A tyrosine on a loop of dihydrofolate reductase from Spirurina offers its ring and hydroxyl group at one side of the site considered here. The site also includes helical residues, hydrophobic side chains and several lysines and arginines. The binder is a 68-residue miniprotein.

Target sequence: MLVVSFVEEKPPEMSMATLSLATPKLPMKIIVAMDTSLGIGKNGEVPWYLAGDLCRFRRLTTTTEDPAKQNAVLMGRRVWESIPEGKRPLNKRLNVVLSTTMAEPEDGSYLVARSFQGALDMLNGMSDKIETIWNIGGYRVYEEGLKSPQLYQMALTFVDGDFGADVVFPHVDMEKFVKLENGEDDLINVERGIRYRFETFQSLHYVG

Starting binder sequence: MIIFVFSEDESYFIDENGKTIPINKSEGPFIEKLGDNEYAFYFYDEDGKDYFFVYDENDNDFWFPFYR

Here is the predicted structure of the unmutated complex.
Amino acid sequence: MLVVSFVEEKPPEMSMATLSLATPKLPMKIIVAMDTSLGIGKNGEVPWYLAGDLCRFRRLTTTTEDPAKQNAVLMGRRVWESIPEGKRPLNKRLNVVLSTTMAEPEDGSYLVARSFQGALDMLNGMSDKIETIWNIGGYRVYEEGLKSPQLYQMALTFVDGDFGADVVFPHVDMEKFVKLENGEDDLINVERGIRYRFETFQSLHYVG
Amino acid sequence: MIIFVFSEDESYFIDENGKTIPINKSEGPFIEKLGDNEYAFYFYDEDGKDYFFVYDENDNDFWFPFYR
């Protein structure tokens, strides 16, 4: 009579050392304010002055969950040049400027990337120091961000009115996103007669 | 360095480039406290151009909107 016995314990789960080849993909978040016609800029300038939006921009792009890390801000050259010279790079954040022609600084105070994917590849290689990639525009950088599988969230400001913008935010298929709830969002803010609100959207297709 | 002066006798703003911008006293300036340590400043120059910045009292730092 053959008797077979077995241990009724599950085997230990495997070690996944073979996954060490994968490059981590940092979450990218878009931050943008737009008017009723989806306008984001006029004559190379911001069409409105909203203190609450500017403070939110600074808070969101600077805040990390890990105090040992910073965020990166990814921008086009026109955005970079619109920041006053004494105020760039934006402090407490790694600044990355997209330009095929801009010279790299000798002191390394900011980075220059030659393509959108090149910027993402550079930042993904820094995941021990960088927590989130904040896409702060302009139009072409937003457009590239919207196509990227690294897009995790959009932090949107909706400004009521038509401010005569000559640049409009790229088309977004909102069915690819779910609206998040938080305590700041959806409240109506009013500054000097201008109404605005914040909404946050999370990508249904984010691949981290 | 940015300097903002508003008194009975003088009202002007010196931008980061050292340019003096006279403040139109009939339409401001307006100062709004945003939180514990942040203040919004809104004003107009004599030509009617509007100006805006946020002052962070803890960092003694000024902050401007920029094109996005």

All structures and binding changes described here are computed, and none is measured. The starting design, which the prediction cannot place reliably on the target, is the first running best. Each step alters the running best and is compared with it.

The binder is first changed by E16P and D50E. What follows for predicted binding is a large enhancement. A defined complex emerges, in which binder loop residue P16 rests against target P84, G86 and K87. On a strand, binder E50 lies against target Y49 and forms a salt bridge with R192. Proline may stiffen its loop, and glutamate reaches farther than aspartate, but their contributions cannot be separated. Both changes are carried forward.

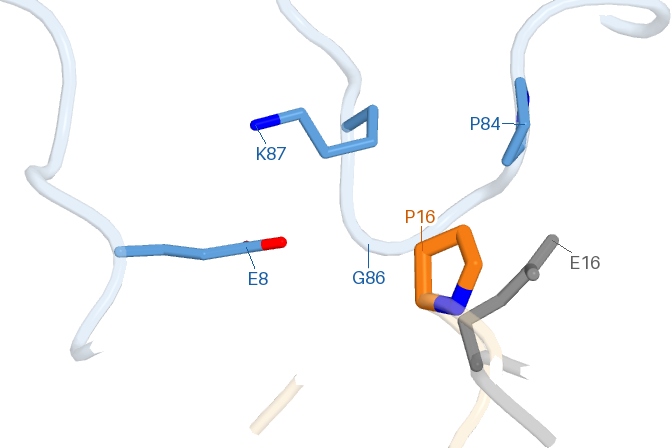
E16P beside target P84, G86 and K87, with the old side chain gray, the new one orange and target residues blue. In every panel, a dashed line is a polar contact in that particular model; the discussion ignores those that don't recur across predictions.

In silico, the affinity of the E50W and Y55S variant declines sharply relative to the running best. Its position on the target becomes uncertain. Tryptophan cannot replace binder E50 in the salt bridge with target R192. Binder Y55 has no steady target contact, though its ring may support the fold. Neither change is kept.

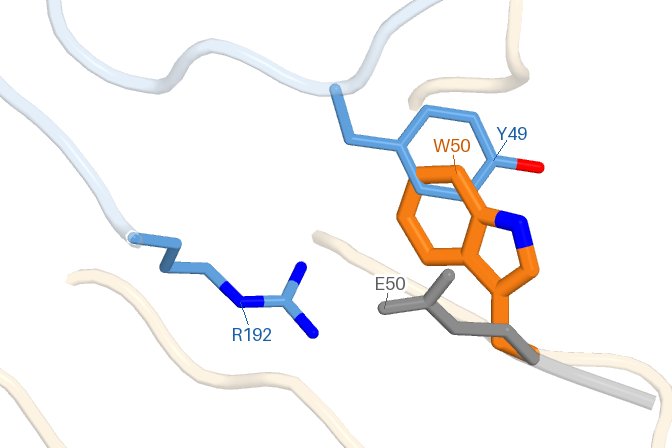
E50W near target Y49 and R192, with the variant laid onto the earlier design's pose.

Next, V54L with F62I is predicted to weaken binding greatly. No reliable complex remains. In the running best, binder V54 meets target A51, L54 and C55 on a helix, where leucine may be too long. Binder F62 hydrogen-bonds to target K87 through its backbone, so any effect of isoleucine is probably indirect. The pair is discarded.

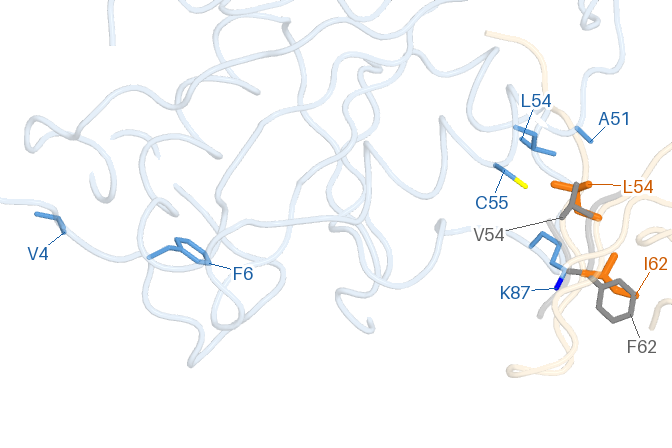
V54L and F62I with target A51, L54, C55 and K87.

The following step makes E50I and N60T, and predicted binding is severely impaired. Binder I50 still leans on target Y49 but has no charge for R192. Position 60 makes no steady contact in either form. Binder D56 and D59 gain salt bridges to target R58, and binder P65 reaches target L54, yet these apparently do not compensate. The running best stands.

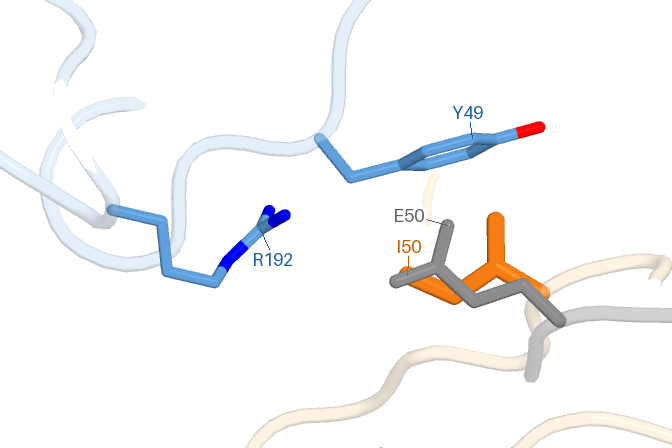
E50I beside target Y49 and R192.

For the F41W and R68M variant, computed affinity falls far below the running best. Neither ring at binder strand position 41 holds a target contact, and the terminal M68 touches target F57 as arginine does. Elsewhere, binder W63 loses target C55. These small differences do not readily explain so large a drop, and both changes are dropped.

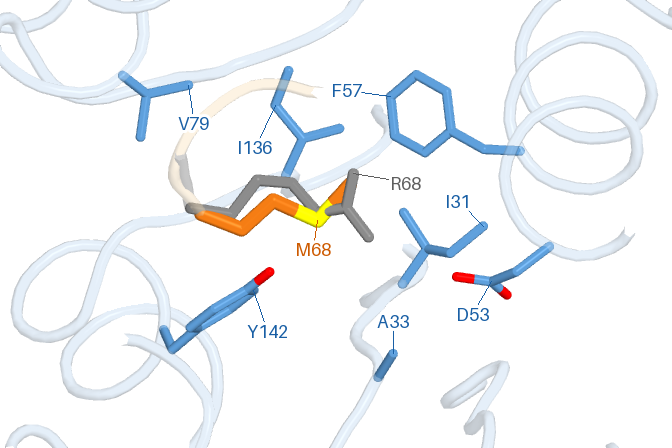
R68M among target residues including D53, F57, V79 and I136.

The combination of F41R and D56T is predicted to weaken binding substantially. The binder no longer settles in a dependable position. Neither original strand residue has a steady target contact, so the cause may be internal: a charge replacing F41 could disturb the binder's own hydrophobic packing. This variant is set aside.

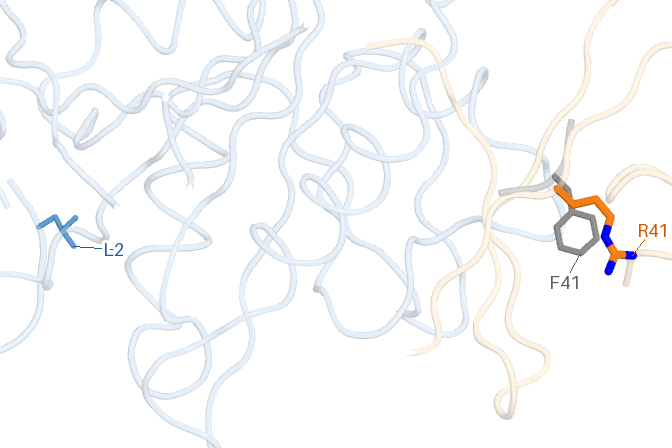
F41R with target L2.

The binder is then changed by I2V and G28P, and the predicted result is enhancement. Both positions lie in loops. Binder I2 only grazes target K87, while V2 has no steady contact, nor does either residue at position 28. The contacts do not explain the gain, although proline might restrain its loop. This variant becomes the running best.

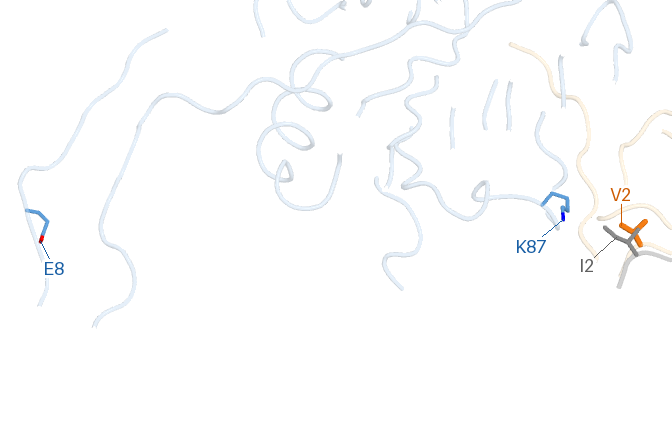
I2V with target E8 and K87.

In silico, the Y44W and E50Y variant's affinity declines. Binder W44 loses the tyrosine's faint contact with target R192. Binder Y50 keeps target Y49 but offers R192 a hydrogen bond in place of a salt bridge, plausibly a poorer match for a charged partner. Binder Y42 also loses its hydrogen bond to target E191. Despite new contacts with target C55 and R58, the variant is not retained.

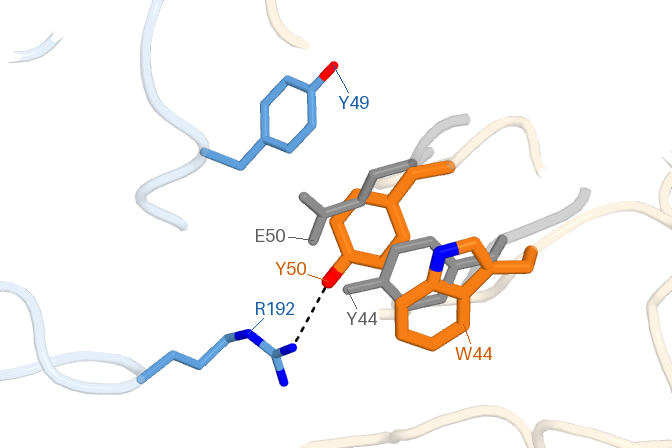
E50Y and Y44W near target Y49 and R192.

Together, P16D and D61E are predicted to weaken binding markedly. Binder D16 retains only target K87 of the proline's partners, and neighboring N17 loses its hydrogen bond to the target G86 backbone. Binder E61 keeps the hydrogen bond to target N91 but moves its salt bridge from K87 to R58, which binder D56 also engages. The grip on the target's P84 to K87 loop appears to loosen, and the original residues stay.

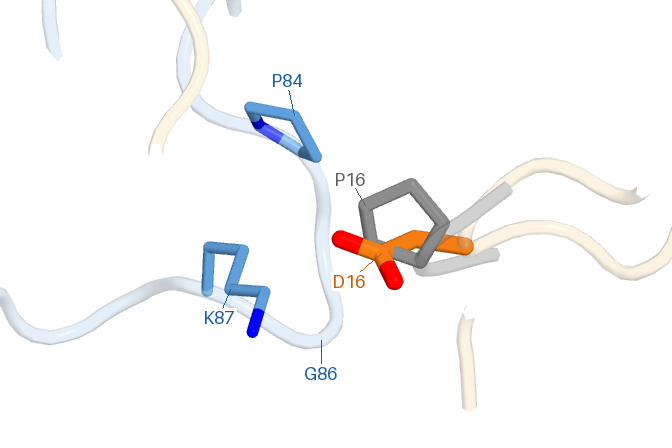
P16D beside target P84, G86 and K87.

With N17E and R68E, the predicted consequence is impairment. Binder N17 hydrogen-bonds to the backbone of target E85 and G86, whereas E17 keeps only the E85 bond and brings like charges together. In the current running best, binder R68 forms a salt bridge with target D53 and touches F57. E68 trades both for a hydrogen bond to the target A33 backbone. Either new carboxylate could be responsible, and neither is kept.

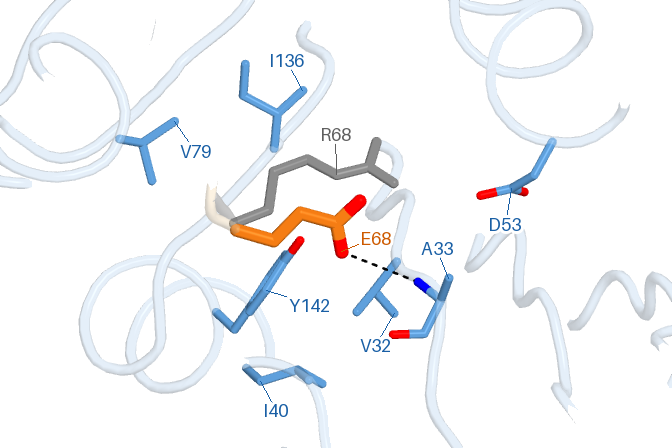
R68E among target residues including A33, I40, D53 and V79.

The modelled affinity of the E50G and R68F variant drops steeply. Binder G50 makes a backbone hydrogen bond to target Y49 but has no side chain for R192. Binder F68 gives up target D53 and F57 and merely brushes I40, V79 and G138. The loss of both salt bridges seems to outweigh a new one between binder D59 and target R58. The running best is unchanged.

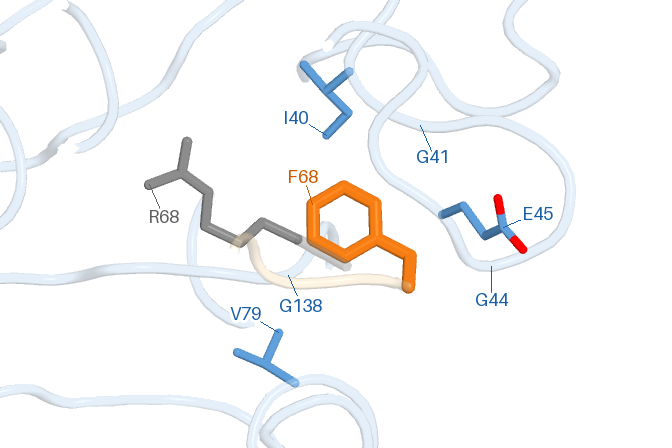
R68F with target I40, V79 and G138, with the old binder laid onto the new pose.

The pairing of E50D and Y67F is predicted to weaken binding. Binder F67 preserves the tyrosine's contacts with target G41, G44 and E45, along with the backbone hydrogen bond to S82. Binder D50 still touches target Y49 but no longer bridges to R192. This suggests that reach matters as well as charge, although a cost from the missing hydroxyl at position 67 cannot be excluded. Both changes are discarded.

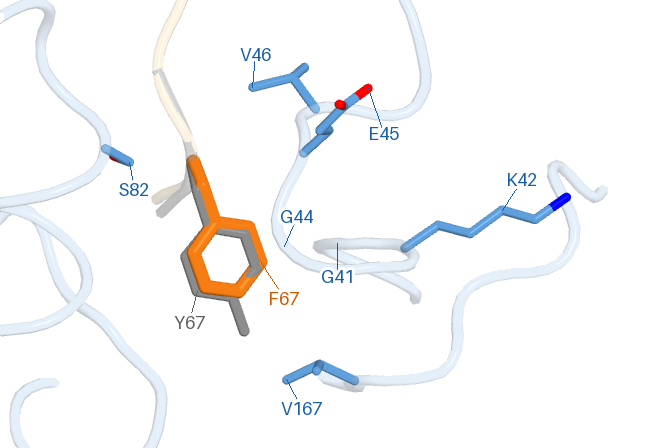
Y67F with target G41, G44, E45 and S82.

Another step introduces F66Q and R68D, with a large predicted impairment. The complex loses its defined arrangement. In the running best, binder loop residue F66 nestles among target F57, V79, S82, I83, L90 and I136, a largely hydrophobic pocket that would suit glutamine poorly. Aspartate at position 68 would also put a negative charge where arginine pairs with target D53. Neither is carried forward.

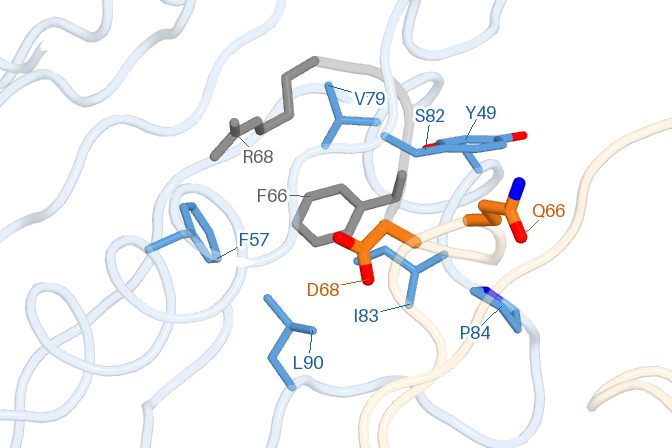
R68D and F66Q with target F57, V79, I83 and L90, with the variant laid onto the earlier design's pose.

In silico, the Y42A and E50L variant falls well short of the running best in affinity. It cannot be placed with confidence. Binder Y42 ordinarily lies against target R192 and hydrogen-bonds to E191, which alanine is too small to do. Leucine also removes the charge at position 50, so R192 presumably loses both of its main partners. The variant is set aside.

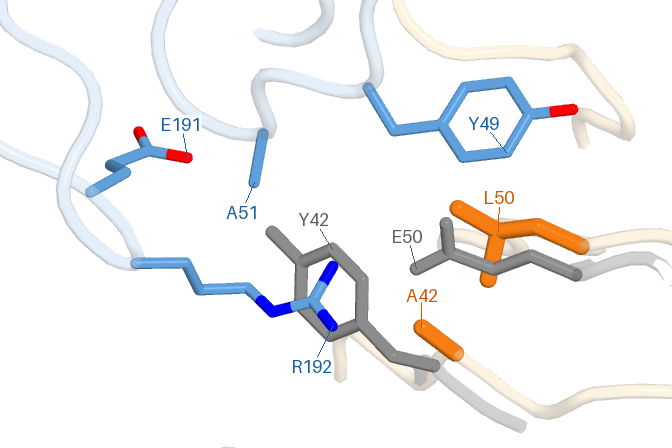
E50L and Y42A near target Y49, E191 and R192, with the variant laid onto the earlier design's pose.

Combining K25L with E50L is predicted to weaken binding considerably. Binder loop position 25 has no steady target contact before or after, while L50 only skims target Y49 and R192. The interface shifts, gaining contacts at target C55, R58 and P84 while binder N17, V54 and P65 let go of target G86, L54 and Y49, respectively. The missing salt bridge is a plausible cause, though not an isolated one. The running best stands.

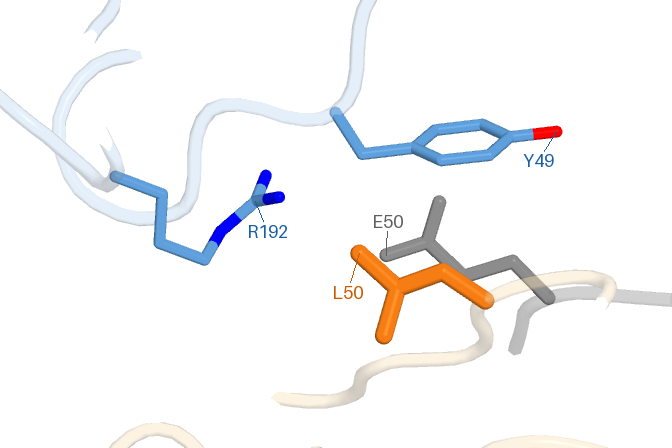
E50L beside target Y49 and R192.

The binder is changed by E38L and Y42F, and enhancement follows in the prediction. Strand position 38 makes only glancing contact with target C55 in either form. Binder F42 gives up the hydrogen bond to target E191, keeps R192 and gains Y49, while binder R68 newly touches target I136. The ring may matter more than its hydroxyl, although L38 could also contribute. Both changes enter the running best.

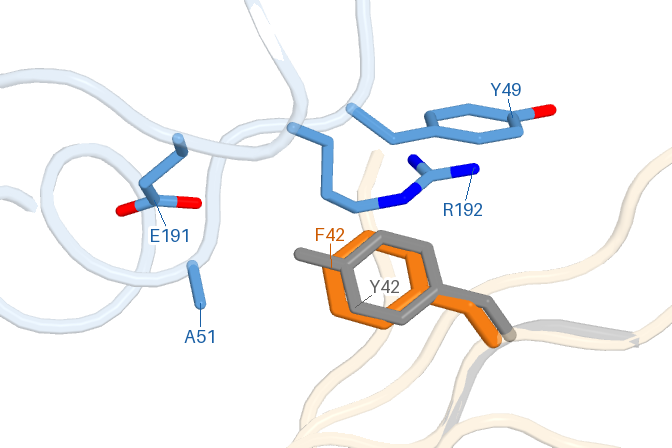
Y42F with target Y49, A51, E191 and R192.

For the A40I and F52K variant, computed affinity declines sharply. No trustworthy placement is found. In the running best, binder F52 covers target Y49, L50, A51 and L54, a mostly nonpolar surface ill suited to a charged lysine. Binder A40 just reaches target A51, and isoleucine might crowd that spot. The pair is dropped.

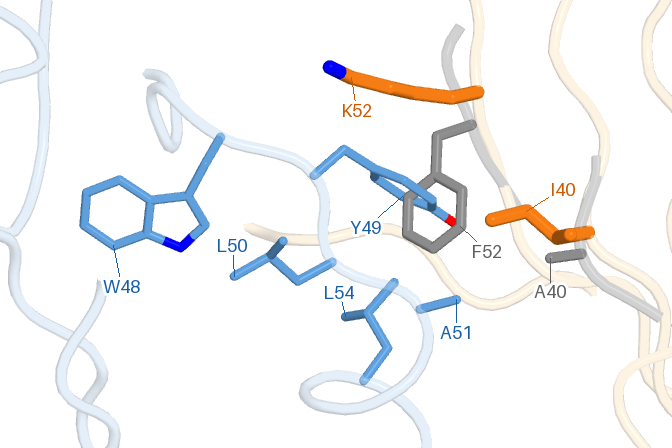
F52K and A40I with target Y49, L50, A51 and L54.

The changes F52Q and P65D are predicted to weaken binding greatly. Binder Q52 retains only target Y49, leaving L50, A51 and L54, while binder D65 touches Y49 as proline does. Binder R68 gains target L54, but binder V54 loses it, and binder P16 and N17 both lose target G86. As with lysine, a polar residue at position 52 seems a poor substitute for the ring, though the loss of proline may also matter. Neither change is kept.

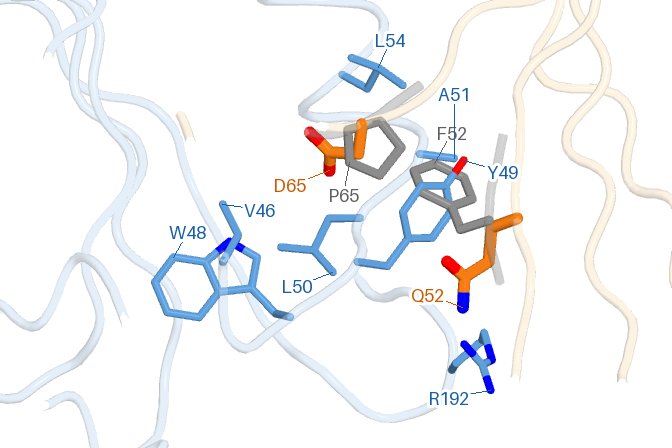
F52Q and P65D with target Y49, L50, A51, L54 and R192.

The best design overall carries I2V, E16P, G28P, E38L, Y42F and D50E. It has a confidently modelled interface and is predicted to bind far better than the starting design.

Final binder sequence: MVIFVFSEDESYFIDPNGKTIPINKSEPPFIEKLGDNLYAFFFYDEDGKEYFFVYDENDNDFWFPFYR

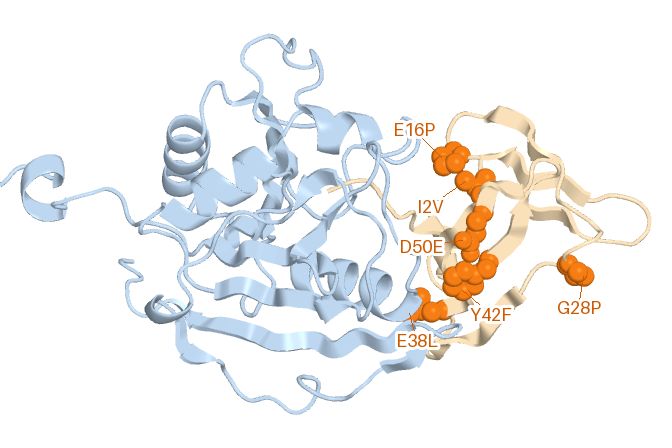
The whole final complex, with the target pale blue, the binder pale orange and side chains that differ from the start as orange spheres.

Because every step pairs two changes, the preferences of single positions remain inferences. Around target Y49 and R192, the predictions favor an aromatic ring at binder position 42 and a long acidic side chain at 50. Every variant that replaces E50 fares worse, including the one with aspartate. Along the target surface from L50 to R58, they favor nonpolar cover from binder F52 and a compact V54, joined by L34 and W63.

At the target's P84 to K87 loop, the predictions favor proline at binder position 16 and a neutral hydrogen-bonding asparagine at 17. Binder F64 and the F62 backbone add contacts there, while the acidic D61 pairs with target R58 and K87, and D59 with K92. At the binder's tail, the modelled interface relies on F66 in the hydrophobic pocket, a ring at 67 against target G41, G44 and E45, and a positive R68 beside target D53.

The predictions argue against polar residues at binder positions 52 and 66, acidic ones at 16, 17 and 68, and removal of the ring at 42. They also favor keeping F41, although it makes no steady contact with the target.